Side-chain edits in a minibinder against a Flavobacteriales NUDIX protein

The target was a NUDIX domain-containing protein from Flavobacteriales, possibly one domain of a longer chain. Its site combined loops near the N terminus with strands and further loops rich in aromatic residues.

Target sequence: MKQMRFCPQCGNKSLRWDGEKKWDCPDCDFVLFHNCAAAVAVVVKCGEEILLTRRNQEPCKGKLDLAGGFSDPGESAEETCARELREELKLEAAPGDFKILCTMHNVYHYKGIDYNTLDIFFELNLAEKPDFTLAEEEIGEVLWLKKSEIKPEEIAFESQKKFFREYLAQ

Starting binder, 66 residues: GPFSRMKRVKLRVRMRNAKGEVKVREYDFENEAPEQQIRLHVLRLINNAMEEFGAESVEVELEISD

Folding the sequences together gives this model.
Amino acid sequence: MKQMRFCPQCGNKSLRWDGEKKWDCPDCDFVLFHNCAAAVAVVVKCGEEILLTRRNQEPCKGKLDLAGGFSDPGESAEETCARELREELKLEAAPGDFKILCTMHNVYHYKGIDYNTLDIFFELNLAEKPDFTLAEEEIGEVLWLKKSEIKPEEIAFESQKKFFREYLAQ
Amino acid sequence: GPFSRMKRVKLRVRMRNAKGEVKVREYDFENEAPEQQIRLHVLRLINNAMEEFGAESVEVELEISD
Repeated sequence: MKQMRFCPQCGNKSLRWDGEKKWDCPDCDFVLFHNCAAAVAVVVKCGEEILLTRRNQEPCKGKLDLAGGFSDPGESAEETCARELREELKLEAAPGDFKILCTMHNVYHYKGIDYNTLDIFFELNLAEKPDFTLAEEEIGEVLWLKKSEIKPEEIAFESQKKFFREYLAQ
Repeated sequence: GPFSRMKRVKLRVRMRNAKGEVKVREYDFENEAPEQQIRLHVLRLINNAMEEFGAESVEVELEISD
């Protein structure tokens, strides 16, 4: 949409926006699609309590977050869930353990850049609370909260705030 | 990165204007976005630099690593 006229492959001032979804170069075979990134957010439950993490780094330091992240190429959303929980929490779960709840569009702001994302919300039910090793310096603490204890305004990201407003009204 | 799926992005933009003058811009940053979104951001960085310099041509070196 903003005028980007230089092709990064050939260097010619010929790059075109098609008005809808891609840039291409008529002088070479360069094409770049303006795609949304796929991301997951996981509501990890044990009984009536929901797992949240407090962010220890920007963006939104000090705000609450669901476990999750962006999908890698070649992953299903459920595989992303399993990988992100293993990486962030050292929590092992099979992709088949995750139940999809809904999807939402989000704009994720990071270091001055806006990313359009498709956020896919999942549920994972645990029989008992595991002992978490505290994640890296990026996660300051792990909290188990009942619905009555969750305040949407304390949640880091807009799609998750919207999700919780709807979720808590049930 | 290994815990937030951070990727290191190294970008070198070598530009030439109509007078034959050359300017190089280098960027080195971390980004957790998928590679496709990183490539879009990189395209914006390249174009901004070329417009600011008044470039007519560019050579780009891009490295995205885990």

All structures and binding effects described here were predicted by computation, and none was measured. Each variant made one edit to the incumbent, the best design up to that point, and was compared with it.

The first variant changed binder Gln36 to Glu in the helix, where the glutamine hydrogen-bonded to the backbone of target Phe33. The edit was best regarded as neutral for predicted binding and was not kept. The variant could not be placed reliably on the target, so the fate of that bond was unknown.

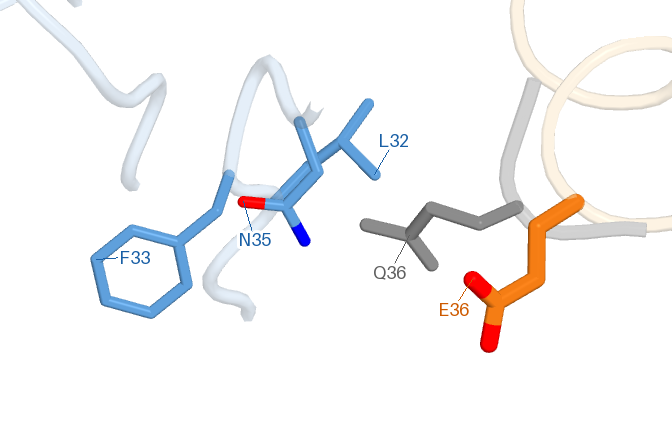
Binder Gln36 to Glu, with the old side chain in gray, the new one in orange, and target Leu32, Phe33 and Asn35 in blue. Throughout, dashed lines are the polar contacts of just the one model drawn; the text counts only contacts that most of the models share.

Binder Glu32 to Lys reversed the charge of a loop residue that lay against target Phe70 and hydrogen-bonded to target Tyr108. It seemed to leave predicted affinity where it was, and glutamate stayed. The modelled complex was too uncertain to show what lysine touched.

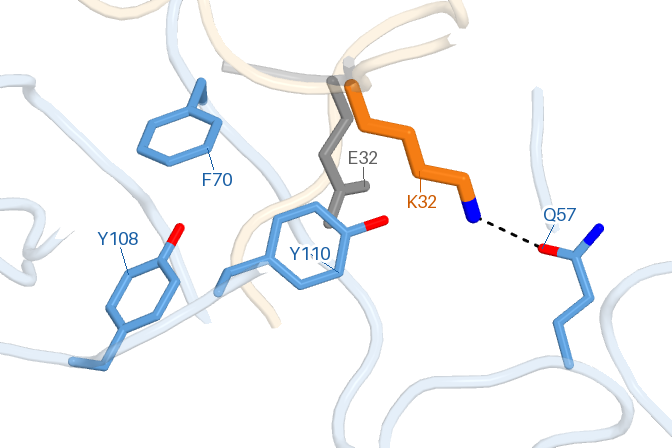
Binder Glu32 to Lys, with target Phe70, Tyr108 and Tyr110.

Binder Asn47 to Gln lengthened a helix residue that rested on target Met4 and Phe6 and hydrogen-bonded to the backbone of target Arg5 and Phe6. With this edit, computed binding came out weaker than for the incumbent, which was retained. No dependable binding geometry emerged, but the extra methylene may have pushed the amide out of register with that backbone.

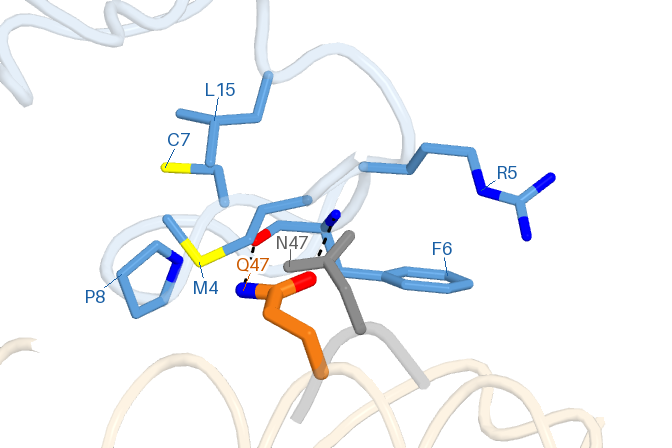
Binder Asn47 to Gln, with target Met4, Arg5 and Phe6.

Binder Ile46 to Val shortened a helix residue with no persistent target contact. The edit counted as neutral for modelled binding and was set aside. Valine also lacked a lasting contact, which probably made the lost methyl group unimportant, although binder Leu43 now reached target Trp23.

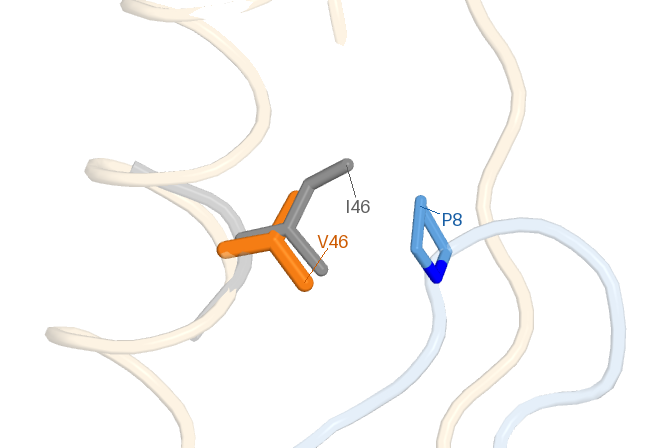
Binder Ile46 to Val, with target Pro8.

Binder Glu32 to Ser put a small polar residue in place of the glutamate that met target Phe70 and Tyr108. Predicted affinity appeared unchanged, and the incumbent stood. Serine only grazed target Phe70, while the backbone of binder Gly1 gained a hydrogen bond to target Asp65. The glutamate's contacts were perhaps worth little.

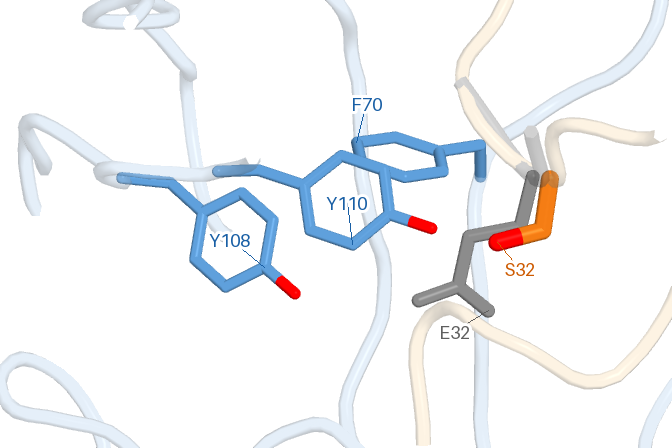
Binder Glu32 to Ser, with target Phe70, Tyr108 and Tyr110.

Binder Leu40 to Lys placed a charge at a helix position that lay against target Trp23 and His34. With lysine, predicted binding came out weaker, so leucine remained. The variant had no trustworthy placement, but a likely cost was stripping water from a charged amine beside those rings.

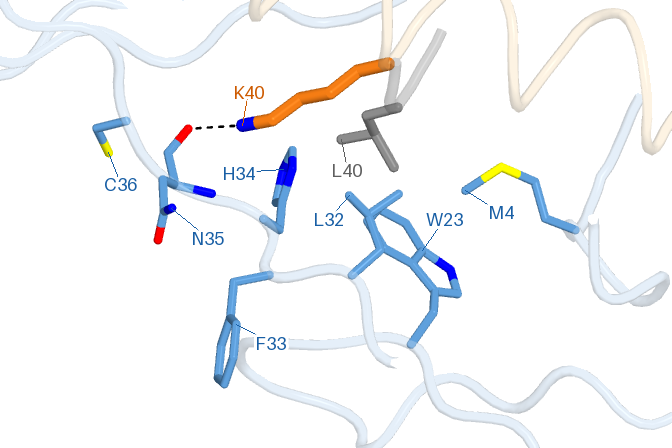
Binder Leu40 to Lys, with target Trp23, Leu32 and His34.

Binder Ala33 to Phe enlarged a loop residue that touched target Tyr115. The edit amounted to an upgrade in predicted binding, and this variant became the incumbent. The new ring sat among target Phe70, Tyr108, Tyr110 and Tyr115, probably filling an aromatic pocket that alanine had left largely empty. Binder His41, Leu43 and Arg44 gained contacts with target Lys111, Trp23 and Ile113, respectively, while binder Glu32 eased away from target Phe70.

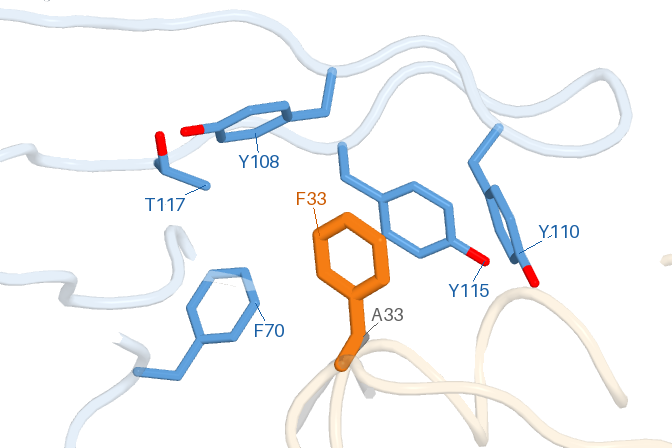
Binder Ala33 to Phe, with target Phe70, Tyr108, Tyr110 and Tyr115.

Binder Phe33 to Tyr added a hydroxyl to the ring in that pocket. It seemed to leave computed affinity lower, and phenylalanine was kept. Tyrosine touched the same target residues, so the contacts did not explain the loss. Its hydroxyl may have been buried without a hydrogen-bonding partner.

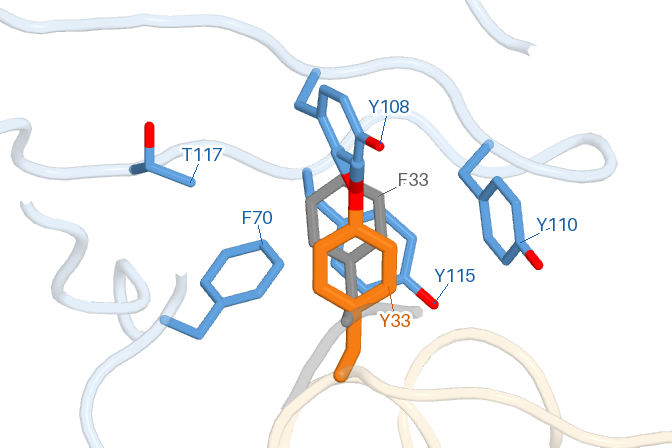
Binder Phe33 to Tyr, with target Phe70, Tyr108, Tyr110 and Tyr115.

Binder Glu32 to Met removed the charge from a residue that now only skimmed target Glu58, Pro59 and Phe70. With methionine, modelled binding came out about equal, and the incumbent was unchanged. The new side chain merely brushed target Phe70 and Tyr110, apparently too lightly to matter. Binder Leu40 gained a contact with target Met4, but binder Gln36 lost its hydrogen bond and binder Leu43 left target Leu15 and Trp23.

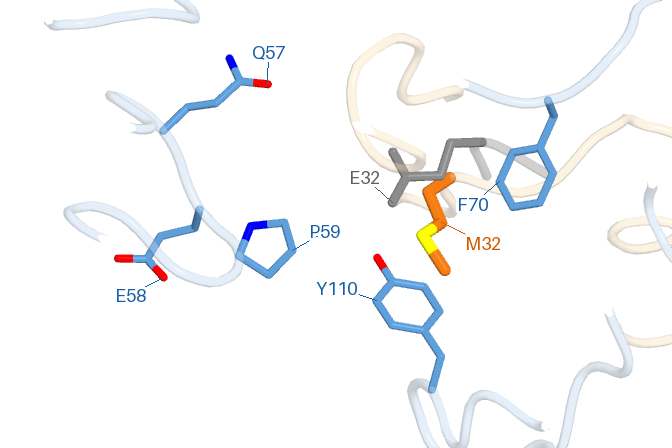
Binder Glu32 to Met, with target Glu58, Pro59, Phe70 and Tyr110.

Binder Phe3 to Ile replaced a ring in the N-terminal loop that lay against target Phe70 and Phe157. The edit was best read as neutral for predicted binding and was not adopted. Isoleucine met target Glu138 and Ile139 instead, and binder Glu32 settled against target Tyr108. The shift suggested that this end of the binder could rearrange at little cost.

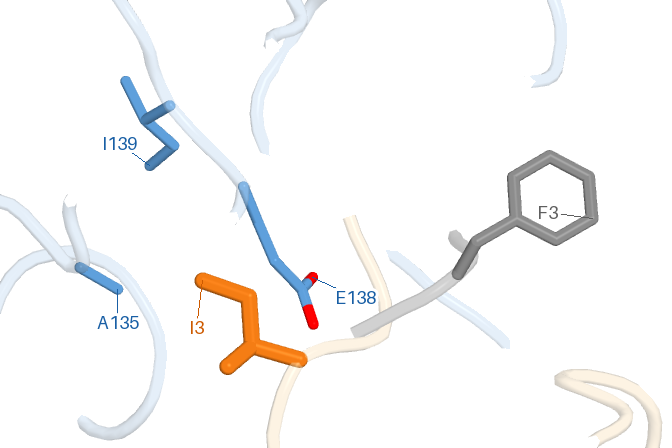
Binder Phe3 to Ile, with the old binder laid onto the new pose beside target Ala135, Glu138 and Ile139.

Binder Pro2 to Ile altered the neighboring residue, which made only glancing contact with target Arg55, Asp65, Gly68 and Gly69. It appeared to leave predicted affinity where it was, and proline stayed. Isoleucine lay against target Phe70 and Tyr108, and new hydrogen bonds joined the backbone of binder Glu30 to target Lys111 and binder Glu32 to target Tyr110. Loss of the salt bridge between binder Arg5 and target Glu87 may have offset these gains.

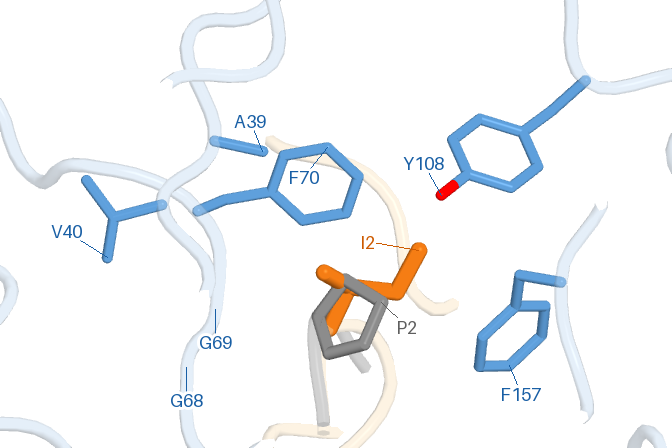
Binder Pro2 to Ile, with target Gly68, Gly69, Phe70 and Tyr108.

Binder Glu32 to Pro put a cyclic residue at the loop position that skimmed target Glu58, Pro59 and Phe70. With proline, predicted binding came out far stronger, and the variant became the incumbent. Proline rested on target Tyr110. Binder Pro2 now met target Phe70 and Tyr108, and the backbone of binder Gly1 hydrogen-bonded to target Asp65, although binder His41 lost touch with target Lys111. Since lysine, serine and methionine had made little difference here, proline's restricted backbone probably mattered, holding the loop around binder Phe33 in a shape suited to the pocket.

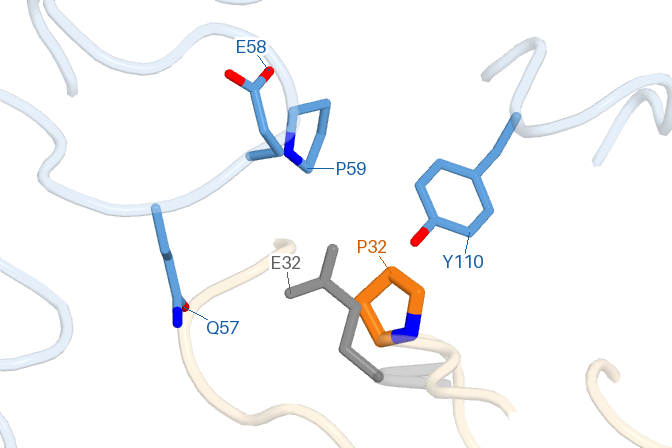
Binder Glu32 to Pro, with target Glu58, Pro59 and Tyr110.

Binder Glu30 to Ala trimmed a residue of the second strand that lightly touched target Tyr110 and Lys111. The edit counted as neutral for computed binding and was not kept. Alanine made the same faint contacts, suggesting that the carboxylate contributed little.

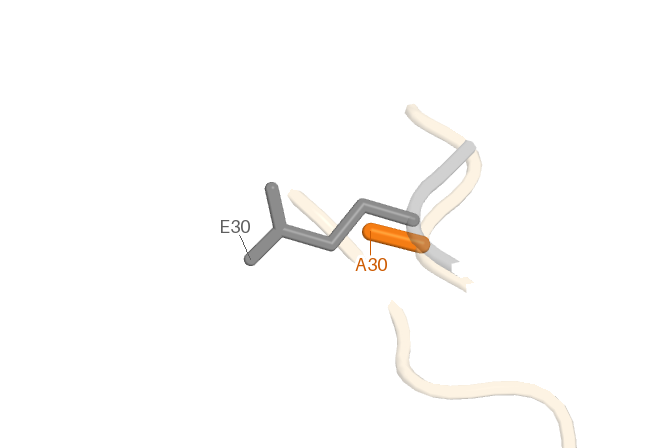
Binder Glu30 to Ala, with no target residue near enough to be drawn.

Binder Met50 to Ala cut back a helix residue that lay against target Phe6 and Gly11. It seemed to leave predicted affinity higher, and the edit was carried forward. Alanine still touched target Phe6, which binder Ala55 now reached as well. Binder His41 gained a hydrogen bond to target Tyr115 and binder Arg44 met target Met4, whereas binder Leu40 left target His34 and Ile113, and binder Leu43 left target Leu32. Removing bulk may have let the binder seat itself better against the target's N-terminal loop.

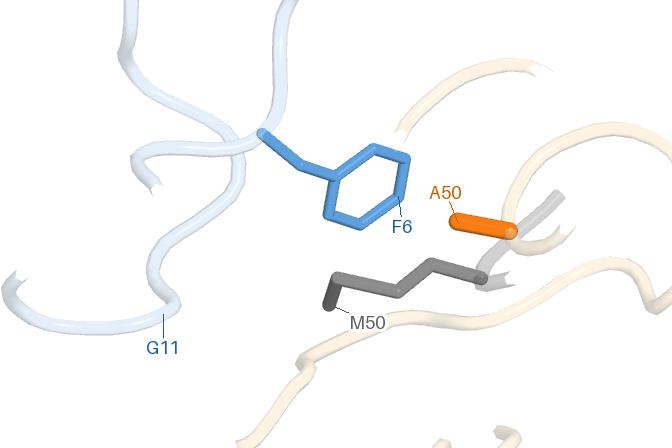
Binder Met50 to Ala, with target Phe6 and Gly11.

Binder Gln37 to Ser shortened a helix residue that hydrogen-bonded to the backbone of target Asn35 and touched target Ala37 and Tyr115. With serine, modelled binding came out about equal, and glutamine stayed. Only the contact with target Tyr115 survived, so the hydrogen bond may have done little more than replace one made with water.

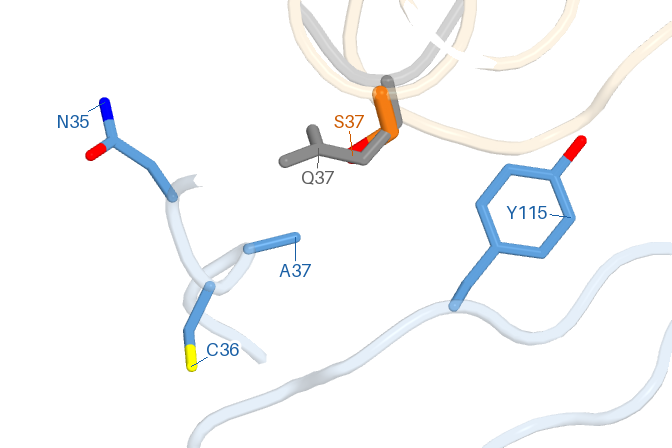
Binder Gln37 to Ser, with target Asn35, Ala37 and Tyr115.

Binder Phe33 to Leu substituted an aliphatic side chain for the ring among target Phe70, Tyr108, Tyr110 and Tyr115. The edit was best regarded as neutral for predicted binding, and the incumbent stood. Leucine kept all those partners except Tyr110, implying that nonpolar bulk mattered more than aromaticity. The binder's N terminus also shifted, with Gly1 trading target Leu66 for Arg55, and Pro2 trading target Phe70 and Tyr108 for Thr53 and Glu88.

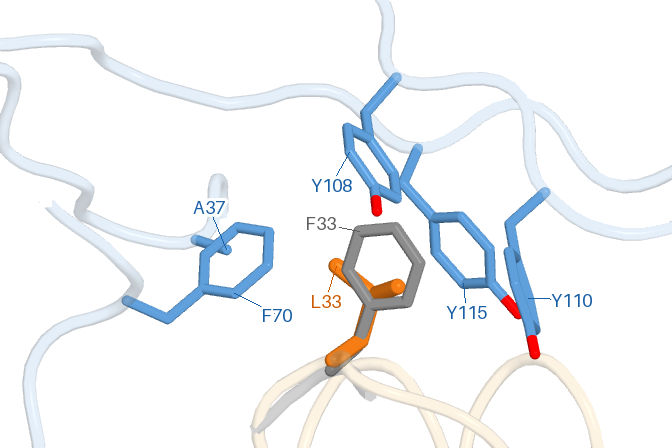
Binder Phe33 to Leu, with target Phe70, Tyr108, Tyr110 and Tyr115.

Binder Ser57 to Tyr enlarged a residue of the third strand that grazed target Phe6 and Gly11. It appeared to leave computed affinity unchanged and was not adopted. Tyrosine hydrogen-bonded to the backbone of target Cys10 and lay against target Gly11, but binder Ile46 lost a contact it had acquired with target Pro8, possibly cancelling the benefit.

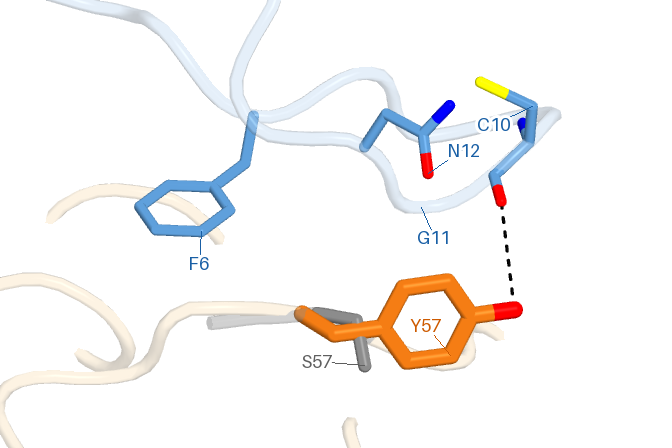
Binder Ser57 to Tyr, with target Phe6, Cys10 and Gly11.

The best design overall combined Ala33 to Phe, Glu32 to Pro and Met50 to Ala. It was predicted to bind far better than the starting design, and its interface was modelled with confidence.

Final binder sequence: GPFSRMKRVKLRVRMRNAKGEVKVREYDFENPFPEQQIRLHVLRLINNAAEEFGAESVEVELEISD

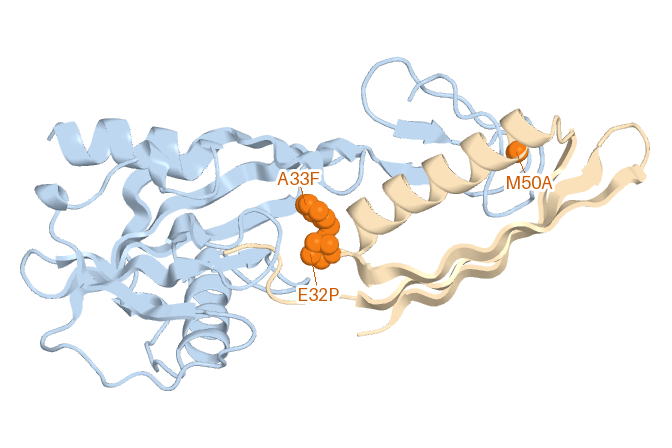
The whole final complex, with the target in pale blue, the binder in pale orange, and side chains that differ from the start as orange spheres.

The predictions favored a binder that engaged both the target's aromatic pocket and its N-terminal loop. At the pocket, they called for a large nonpolar side chain at binder position 33, phenylalanine or leucine, preceded by proline at position 32. Along the binder helix, they favored leucine at position 40 against target Trp23, the short amide of Asn47 against the backbone of target Arg5 and Phe6, and a small residue at position 50 beside target Phe6.

The binder residues predicted to be worth avoiding were alanine or tyrosine at 33, lysine at 40, glutamine at 47 and methionine at 50. The edits tried at binder positions 2, 3, 30, 36, 37, 46 and 57 made little predicted difference, even where they added contacts.